# Antibody Fv variants against a Streptomyces umbrinus Lrp/AsnC family regulator

The target is an Lrp/AsnC family transcriptional regulator from Streptomyces umbrinus.

Target sequence: MAVEDALKPFSRRVDPAALGYGLVAFMSLTMSQAEPESVHEGLLALPEVVEVHYTTGDADLLAHVVAMDTTDLHRITKAILAIDGVDRTSTAISLAEVIPYRPRSLLHRLANG

Starting Fv, numbered sequentially along each chain: VH: QVQLQESGPGLVKPSETLSLTCTVSGFSVSVLYIHWVRQAPGKGLEWLGVISIKGNTGYNTPFTSRLTISVDTSKNQFSLKLSSVTAADTAVYYCARLSSLYPEHWGQGTLVTVSS VL: EIVLTQSPDFQSVTPKEKVTITCRASQSIIYKLHWYQQKPDQSPKLLIKHADELESGIPSRFSGSGSGTDFTLTINSLEAEDAATYYCQQRVNGQWTFGQGTKLEIK

Folding the sequences together gives this model.
Amino acid sequence: MAVEDALKPFSRRVDPAALGYGLVAFMSLTMSQAEPESVHEGLLALPEVVEVHYTTGDADLLAHVVAMDTTDLHRITKAILAIDGVDRTSTAISLAEVIPYRPRSLLHRLANG
Amino acid sequence: QVQLQESGPGLVKPSETLSLTCTVSGFSVSVLYIHWVRQAPGKGLEWLGVISIKGNTGYNTPFTSRLTISVDTSKNQFSLKLSSVTAADTAVYYCARLSSLYPEHWGQGTLVTVSS
Amino acid sequence: EIVLTQSPDFQSVTPKEKVTITCRASQSIIYKLHWYQQKPDQSPKLLIKHADELESGIPSRFSGSGSGTDFTLTINSLEAEDAATYYCQQRVNGQWTFGQGTKLEIK
């Protein structure tokens, strides 16, 4: 009982590669300012879009996209471009994860301070 | 069972304001964009602008000084006002739901003639 | 503004022939090109979306191709009911435009 109450399940952050989605891409999206609701709803309908952020700079959004291979990434890119209000994409395929997601380093800093 | 119906006066005098209403029925309006398109007799299609149910608008650039598109969310009614009309504004005016998320629906169109 | 130029403006065609209509954009619109059919006294009807996606309920004799600036609508075996005016339309940068139209008539 206490274990279930004290800890969140580790599996809440599932690795997409374990599900067959081994290709990672980061897409910068340029969007029309007249259709923001359509962009949000359209991106939510695509499970391969695992997170999206508003960004500063030349693009409006940065999307973290996962795919099975490059053919699958092409399909997903066309689906994103088909969303009303998405005008342009720019894709960078991740070649390697150099530093993994590591919030524990920040926790160690706070604990030692 | 989505229906769009344009309504308004068929005749408008030069220099006055053209006013049309589009009444939309038969679906949820949580994500709804209504476009206005016109077609002068014997001519091609011309996009005028778009409005969301939340009131966000986009206008075709040549019309920005004369065109106002608005929405009354309580009635699911969309309005178009075009000021300072001339004979060149004589056209069939359509409202349409044009979206990649939903099937397209067009109204029947309404002819507006600008004449003295 | 992105200008769409269709070719030809008018074509007289024989039933069962293959018909090709082109649309050229003044700058790249990637895949954001749509084709409409309009018969006299009717509202426009969407045929092809995103350059090559056939809309539900449209006969398979219609097809679209192209990307970037050059696009084509093809009717592989023309039927009498296909006599209409055809428009291309682009949806980029919040400024939607139509081509000038291509009228098809039956010989």
């Amino acid at each position: 009982m206490a274990v279930e109450d004290a800890l969140k399940p580790f599996s809440r952050r599932v690795d997409p590669a374990a599900l067959g989605y081994g290709l990672v891409a980061f897409m910068s999206l340029t969007m029309s300012q007249a259709e923001p609701e359509s962009v949000h709803e359209g991106l939510l309908a695509l499970p391969e879009v695992v997170e999206v952020h508003y960004t500063t700079g030349d693009a409006d959004l940065l999307a973290h996209v996962v795919a099975m291979d490059t053919t699958d990434l092409h399909r997903i890119t066309k689906a994103i471009l088909a969303i009303d209000g998405v005008d342009r994409t720019s894709t960078a395929i991740s070649l390697a994860e150099v530093i993994p997601y590591r919030p524990r380093s920040l926790l160690h800093r706070l604990a030692n301070g | 069972q989505v229906q769009l119906q344009e309504s308004g006066p068929g005749l408008v005098k030069p220099s006055e304001t053209l006013s049309l209403t589009c009444t939309v029925s038969g679906f949820s309006v949580s994500v709804l964009y209504i476009h206005w398109v016109r077609q002068a007799p014997g001519k091609g299609l011309e996009w005028l602008g778009v409005i969301s149910i939340k009131g966000n608008t986009g206008y075709n650039t040549p019309f920005t000084s004369r065109l106002t598109i608005s929405v009354d969310t309580s009635k699911n009614q969309f309005s178009l006002k075009l000021s300072s009309v001339t004979a060149a504004d004589t056209a069939v005016y359509y409202c349409a739901r044009l979206s990649s998320l939903y099937p397209e629906h067009w109204g029947q169109g309404t002819l507006v003639t600008v004449s003295s | 503004e992105i200008v769409l130029t269709q070719s030809p403006d008018f074509q007289s065609v024989t039933p069962k022939e293959k018909v090709t209509i082109t649309c050229r954009a003044s700058q790249s619109i990637i895949y954001k090109l749509h084709w409409y059919q309009q018969k006299p006294d009717q509202s426009p009807k969407l045929l092809i979306k995103h350059a090559d996606e056939l809309e539900s309920g449209i006969p398979s004799r219609f097809s679209g191709s192209g990307s970037g600036t050059d696009f084509t609508l093809t009717i592989n075996s023309l039927e009498a009911e296909d006599a209409a005016t055809y428009y291309c339309q682009q949806r980029v940068n919040g400024q939607w435009t139509f081509g000038q139209g291509t009228k098809l008539e039956i010989k």

All structures and binding outcomes here are computer predictions rather than measurements.

## CDR-L1 and the heavy-chain loops

The first mutant carries light p.Lys32Asp, in CDR-L1. In the starting design, which is the initial reference, this lysine hydrogen bonds to the backbone of target Leu81 and Val86. The replacement is computed to be strongly unfavorable, and no reliable bound structure emerges. Aspartate is short and cannot donate hydrogen bonds to backbone carbonyls, so losing the lysine's long reach and amine is the likely cause.

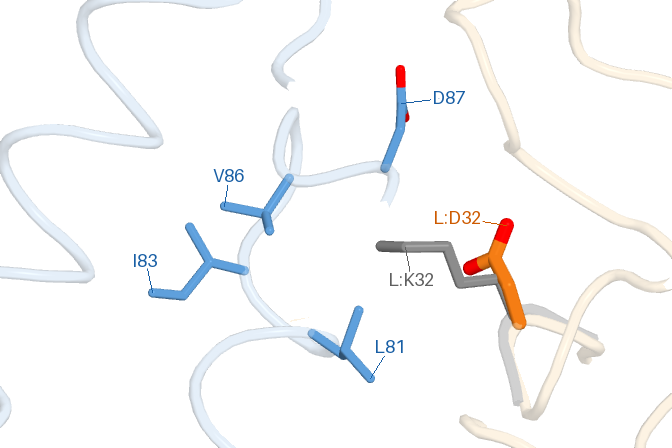
Light p.Lys32Asp overlaid on the reference pose, with the old side chain in gray, the new one in orange, and target Leu81, Ile83, Val86 and Asp87 in blue. Here and below, any dashes link polar atoms that lie close in one sampled model; the discussion ignores those that don't recur across predictions.

Heavy p.Lys54Tyr and p.Leu98Lys are made together. Heavy Lys54, in CDR-H2, rests against target Glu37, while heavy Leu98, in CDR-H3, grazes target Asp84. The pair is computed to be unfavorable and is dropped. Its placement on the target is too uncertain to give contacts. Removing a positive charge near the glutamate could be costly, as could putting one in a hydrophobic position, but the effects cannot be separated.

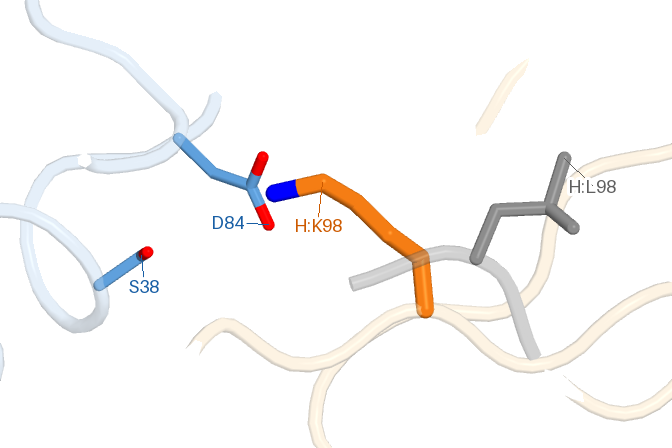
Heavy p.Leu98Lys overlaid on the reference pose, with target Ser38 and Asp84.

In CDR-H2, heavy p.Thr57Leu replaces a threonine in marginal contact with target Ala34. This is computed to be favorable, and the mutant becomes the reference. The leucine touches the alanine just as lightly, but neighboring heavy Asn56 now lies against target Pro36. The benefit may therefore be indirect, arising from how the loop sits.

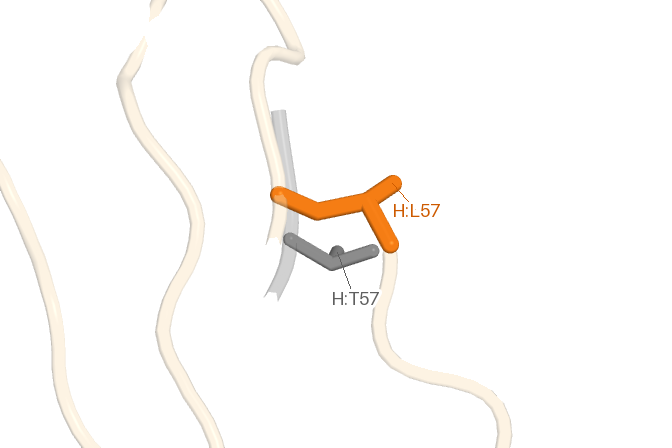
Heavy p.Thr57Leu, with no target residue near enough to be drawn.

## CDR-L1 and CDR-L2 at the target's Lys78 to Ala82 helix

Light p.Lys32Thr changes the lysine that bonds to the backbone of target Leu81 and Val86, and that in this reference also leans on Leu81. The result is computed to be highly unfavorable, with no dependable pose, so lysine stays. Threonine can donate a hydrogen bond and brings no negative charge, which suggests that a short polar group simply cannot span the distance.

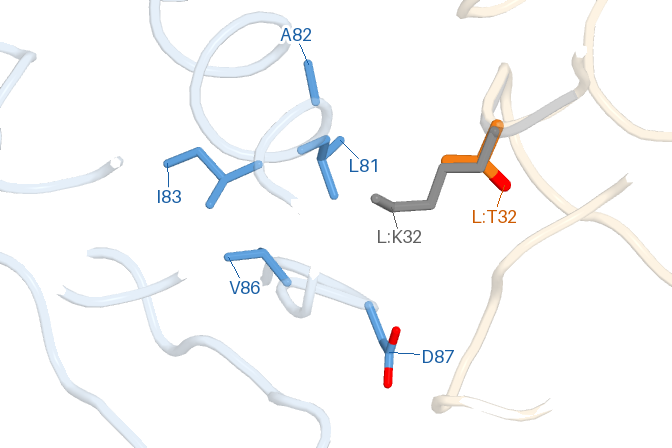
Light p.Lys32Thr superimposed on the reference pose, with target Leu81, Ala82, Ile83, Val86 and Asp87.

Light p.His50Ile, in CDR-L2, removes a histidine that sits against target Ala82 and hydrogen bonds to its backbone. By a wide margin, the replacement is computed to be unfavorable, and it is discarded. The mutant cannot be placed with confidence. Isoleucine offers neither a flat ring nor a hydrogen-bonding group, and this site probably depends on one or both.

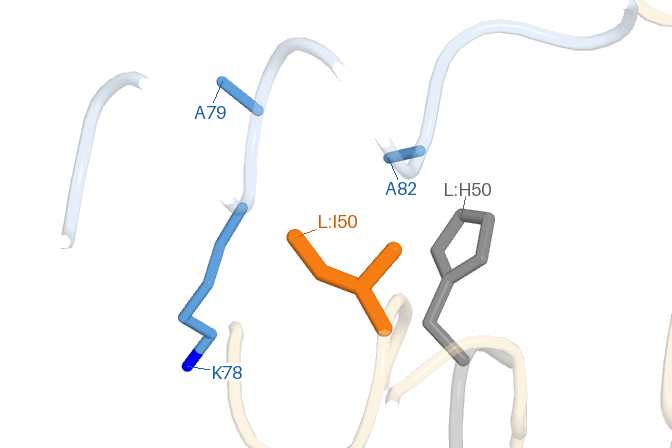
Light p.His50Ile, with target Lys78, Ala79 and Ala82.

Light p.Tyr31Phe takes the hydroxyl off a CDR-L1 ring that lies along target Lys78 and Leu81. It is computed to be favorable and joins heavy Leu57 in the reference. Phenylalanine keeps those contacts and adds target Ala82, although heavy Ser100 loses its bond to the backbone of target Asp84. A wholly nonpolar ring plausibly suits a patch made of leucine, alanine and the hydrocarbon stem of a lysine.

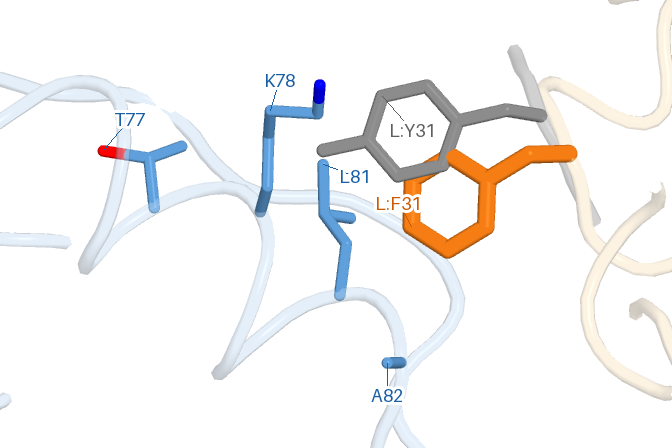
Light p.Tyr31Phe, with target Thr77, Lys78, Leu81 and Ala82.

## Heavy-chain contacts around target Glu37

Heavy p.Tyr33Asn is paired with heavy p.Lys54Glu. The CDR-H1 tyrosine nestles against target Glu35, Glu37 and Ser38, hydrogen bonding to their backbone and to the Glu37 side chain, which the lysine also touches. Together the replacements are computed to be about neutral, and neither is kept.

Heavy Asn33 bonds only to target Ser38, while heavy Glu54 stays against target Glu37, bringing like charges close. These contacts look poorer and do not explain why the prediction holds steady.

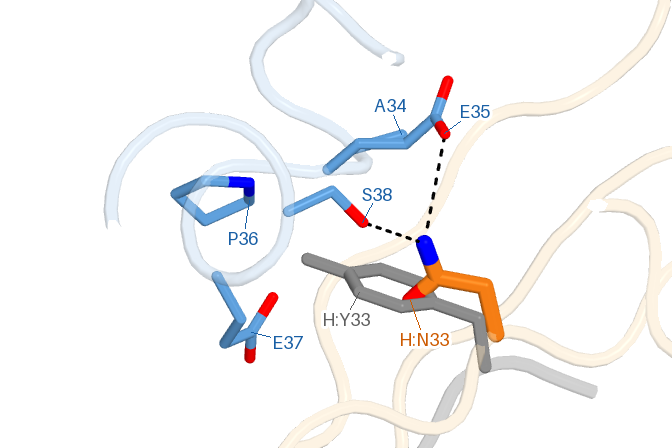
Heavy p.Tyr33Asn, with target Ala34, Glu35, Pro36, Glu37 and Ser38.

## CDR-L3 and target Glu35, Asp84 and Asp87

Another double mutant combines light p.Asn93Trp and p.Trp96Met. Light Asn93 bonds through its backbone to target Asp87, and light Trp96 brushes target Glu35. The net effect is computed to be negligible, leaving the reference unchanged.

Light Trp93 keeps the backbone bond and spreads over target Thr30, Asp87 and Arg88, while light Met96 finds no lasting contact. Heavy Asn56 also meets target Glu37, light Ile30 meets target Leu81, and light Val92 meets target Asp87. Either the extra packing is worth little or the replacements offset each other.

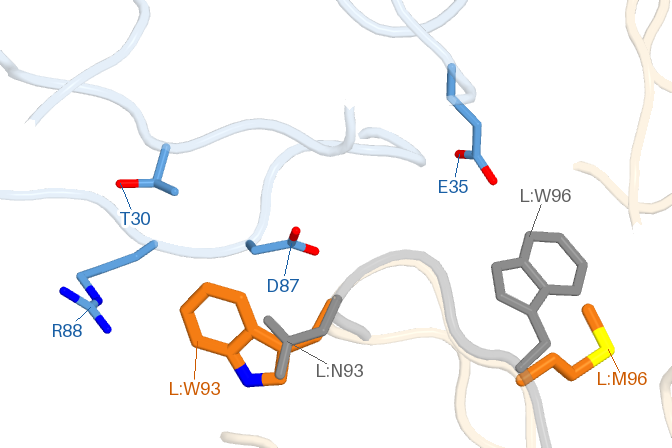
Light p.Asn93Trp and p.Trp96Met, with target Thr30, Glu35, Asp87 and Arg88.

Light p.Arg91Phe replaces an arginine that forms a salt bridge with target Asp84. The change is computed to be unfavorable and is not retained. The ring presses against the aspartate, and heavy Tyr33 loses its bond to the backbone of target Glu35. A bulky nonpolar group may crowd the carboxylate and screen it from water without giving it a polar partner.

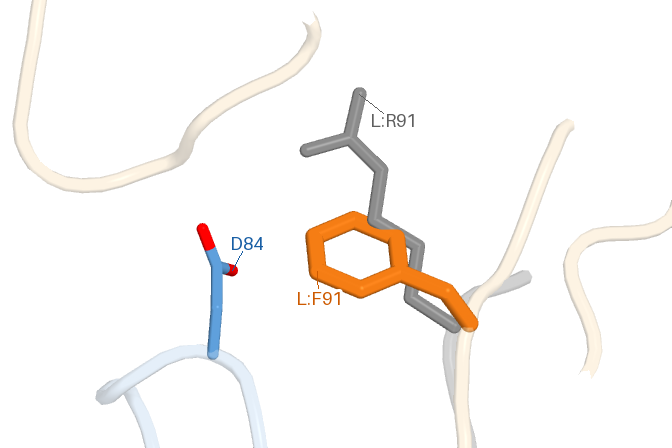
Light p.Arg91Phe, with target Asp84.

Light p.Gly94Leu adds a side chain where glycine only skims target Ser32 and Asp87. This mutant is computed to be level with the reference, so glycine remains. The leucine reaches target Glu35, but nonpolar contact with a charged loop residue probably offers little.

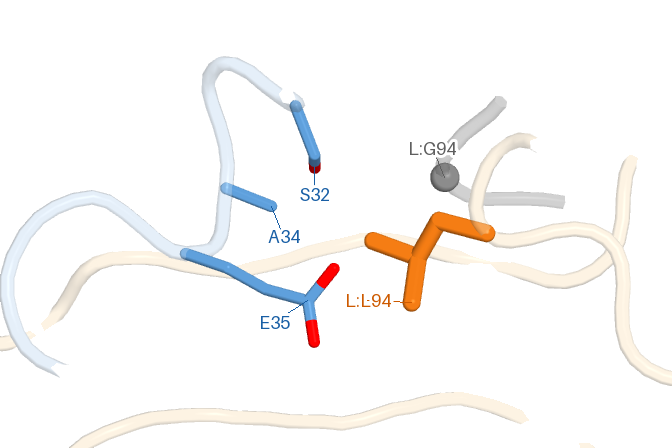
Light p.Gly94Leu, with target Ser32, Ala34 and Glu35.

With light p.Arg91Pro, proline takes the place of the arginine paired with target Asp84. The replacement is computed to be roughly neutral and is not adopted. Proline makes faint contact with target Asp87, and light His50 loses its bond to the backbone of target Ala82. Meanwhile heavy Ser99 gains a hydrogen bond to target Asp84, and heavy Asn56 and light Ile30 settle against target Glu37 and Leu81, respectively.

The salt bridge thus appears dispensable. Proline may fare better than phenylalanine because it is small and the aspartate finds another partner.

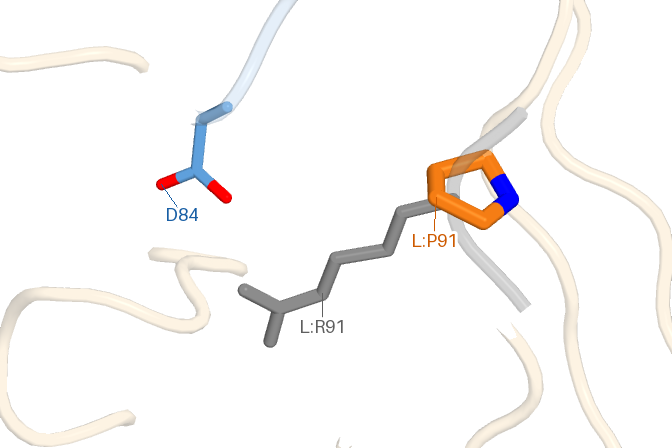
Light p.Arg91Pro, with target Asp84.

## Hydrogen bonds from CDR-H1, CDR-L3 and CDR-L1

Heavy p.Tyr33Phe comes with light p.Asn93Asp. The tyrosine both packs and hydrogen bonds at target Glu35, Glu37 and Ser38, and the asparagine's backbone bonds to target Asp87. This combination is computed to be unfavorable, and the reference stands.

Heavy Phe33 preserves the packing without the hydrogen bonds. Light Asp93 retains the backbone bond but sets a negative charge beside target Asp87. Either could be responsible, although the neutral mutant containing heavy Asn33 suggests that the tyrosine's full network is not always required.

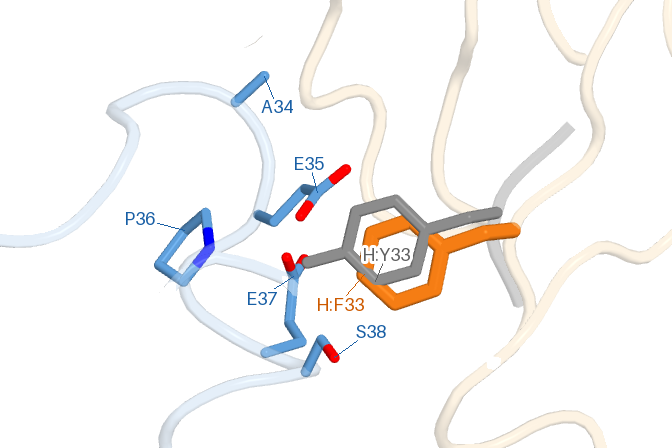
Heavy p.Tyr33Phe, with target Ala34, Glu35, Pro36, Glu37 and Ser38.

Light p.Lys32Leu exchanges the lysine, here bonded to the backbone of target Leu81, Ile83 and Val86, for a hydrophobic residue. The mutant is computed to be very unfavorable and is set aside, with no trustworthy binding geometry. Acidic, small polar and nonpolar residues all do badly here. The shared cause is probably the loss of an amine that reaches the carbonyls where the target helix gives way to a loop.

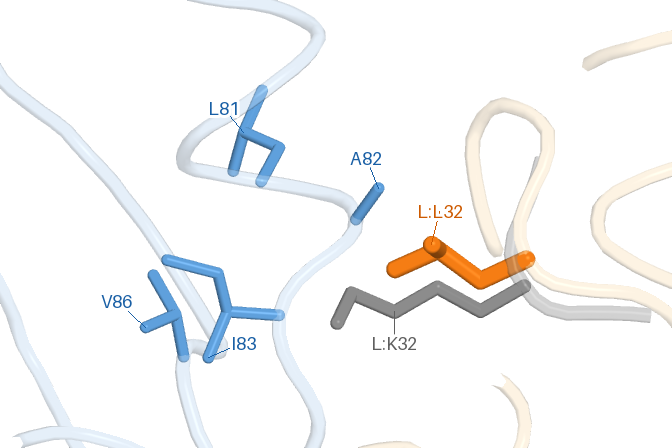
Light p.Lys32Leu overlaid on the reference pose, with target Leu81, Ala82, Ile83 and Val86.

In CDR-H1, heavy p.Val31Asn alters a valine lying against target Glu37 and Glu41. It is computed to be neither favorable nor unfavorable, and valine is kept. Asparagine touches and hydrogen bonds to target Glu41 but leaves Glu37. The new bond may only repay the lost packing and the cost of shedding water.

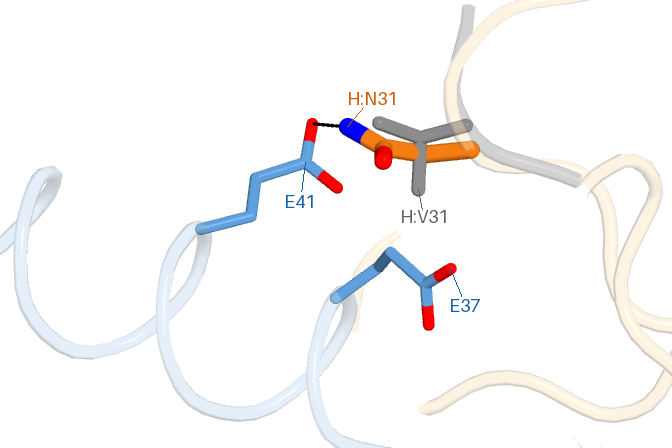
Heavy p.Val31Asn, with target Glu37 and Glu41.

## Side-chain packing from CDR-L3, CDR-L1 and CDR-H3

Light p.Val92Met lengthens a CDR-L3 residue that scarcely reaches target Asp87. The replacement is computed to be favorable and enters the reference alongside heavy Leu57 and light Phe31. Methionine's contact with the aspartate is equally slight, so the contacts leave the gain unexplained.

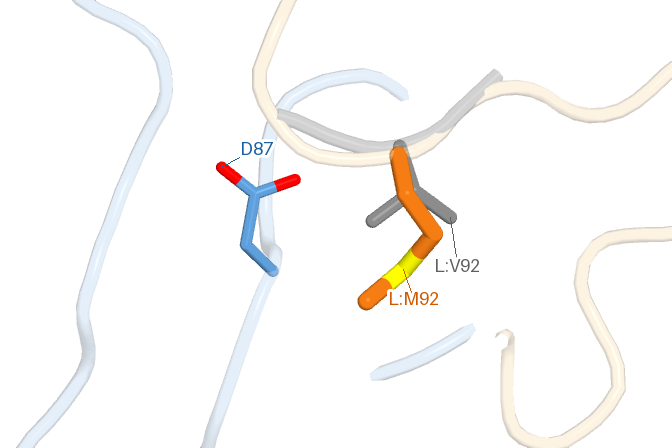
Light p.Val92Met, with target Asp87.

Light p.Phe31Leu substitutes an aliphatic side chain for the ring covering target Lys78, Leu81 and Ala82. This is computed to be unfavorable, so phenylalanine stays. Of that patch, leucine contacts only Ala82. Heavy Ser100 now packs against target Asp84 and trades a bond to its side chain for one to its backbone, while heavy Leu101 meets target Gly42. Taken with the tyrosine result, this suggests that the patch prefers a residue both broad and nonpolar.

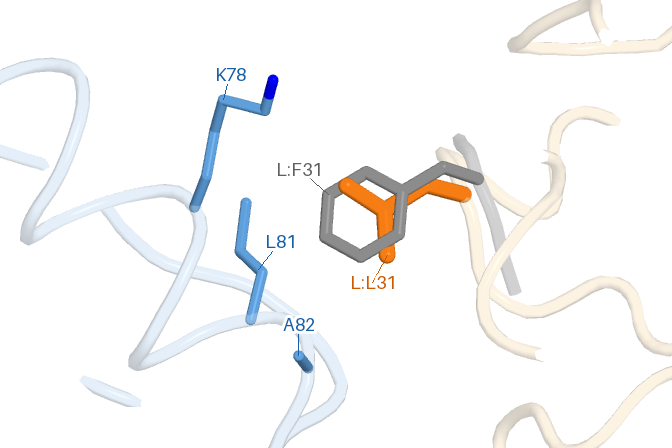
Light p.Phe31Leu, with target Lys78, Leu81 and Ala82.

Heavy p.Leu101Ser, in CDR-H3, is combined with light p.Trp96Tyr, in CDR-L3. The leucine rests on target Glu41, and the tryptophan makes glancing contact with target Glu35. Jointly they are computed to be favorable, and both are carried forward.

Light Tyr96 lies against target Glu35 and hydrogen bonds to it, whereas heavy Ser101 only grazes target Asp84. Light Met92 closes in on target Asp87, and light Lys32 gives up its bond to the backbone of target Ile83. Pairing a hydroxyl with the glutamate is a plausible source of the gain, but neither replacement is tested alone.

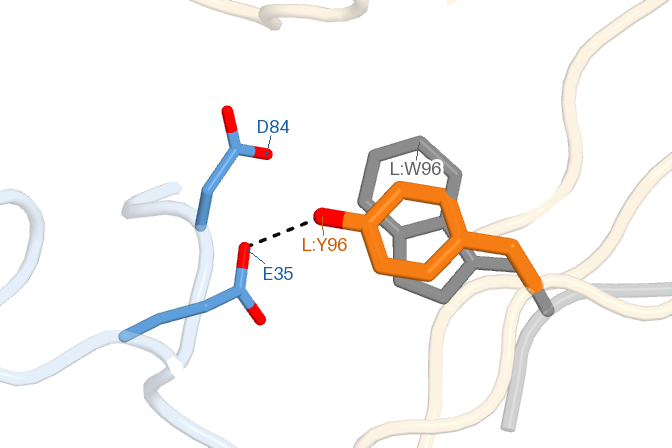
Light p.Trp96Tyr, with target Glu35 and Asp84.

## The whole interface

The best design in the series carries heavy p.Thr57Leu and p.Leu101Ser with light p.Tyr31Phe, p.Val92Met and p.Trp96Tyr. Its binding is computed to be far more favorable than that of the starting Fv, and its interface is predicted with confidence.

Final Fv: VH: QVQLQESGPGLVKPSETLSLTCTVSGFSVSVLYIHWVRQAPGKGLEWLGVISIKGNLGYNTPFTSRLTISVDTSKNQFSLKLSSVTAADTAVYYCARLSSSYPEHWGQGTLVTVSS VL: EIVLTQSPDFQSVTPKEKVTITCRASQSIIFKLHWYQQKPDQSPKLLIKHADELESGIPSRFSGSGSGTDFTLTINSLEAEDAATYYCQQRMNGQYTFGQGTKLEIK

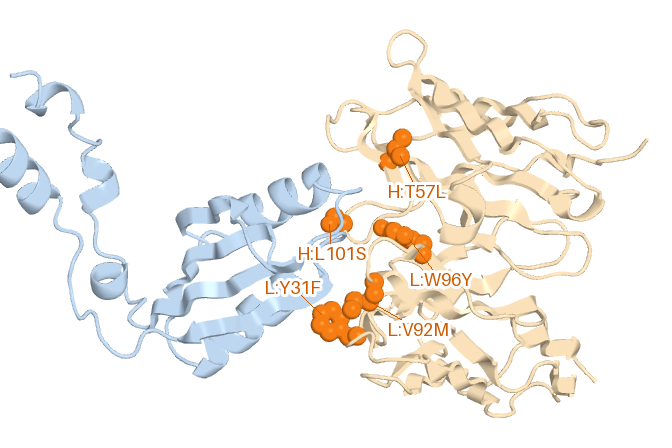
The final complex, with the target in pale blue, the Fv in pale orange and side chains that differ from the start as orange spheres.

The predictions most clearly favor hydrogen bonds to the target backbone around the end of its Lys78 to Ala82 helix, supplied by the long amine of light Lys32 and the polar ring of light His50. Beside them, they favor a nonpolar aromatic ring at light position 31, with phenylalanine ahead of tyrosine and leucine.

Much of the remaining site is acidic, and the favored design meets it with neutral hydrogen-bond donors. Heavy Tyr33, Ser52 and Asn56 engage target Glu37, heavy Tyr102 engages target Glu41, and heavy Ser100 engages target Asp84. Light Tyr96 and the backbone of light Asn93 serve target Glu35 and Asp87, respectively. None of these bonds is tested in isolation. Heavy Leu57 and light Met92 are also favored despite little direct contact, so peripheral positions deserve attention.

The predictions argue against removing the light-chain bonds to the target backbone, shrinking the ring at light position 31, or placing a bulky hydrophobe at light position 91 against target Asp84. Less certainly, they disfavor a nonpolar heavy position 33 combined with an acid beside target Asp87. Added contact alone, as with light Leu94, does not ensure better predicted binding.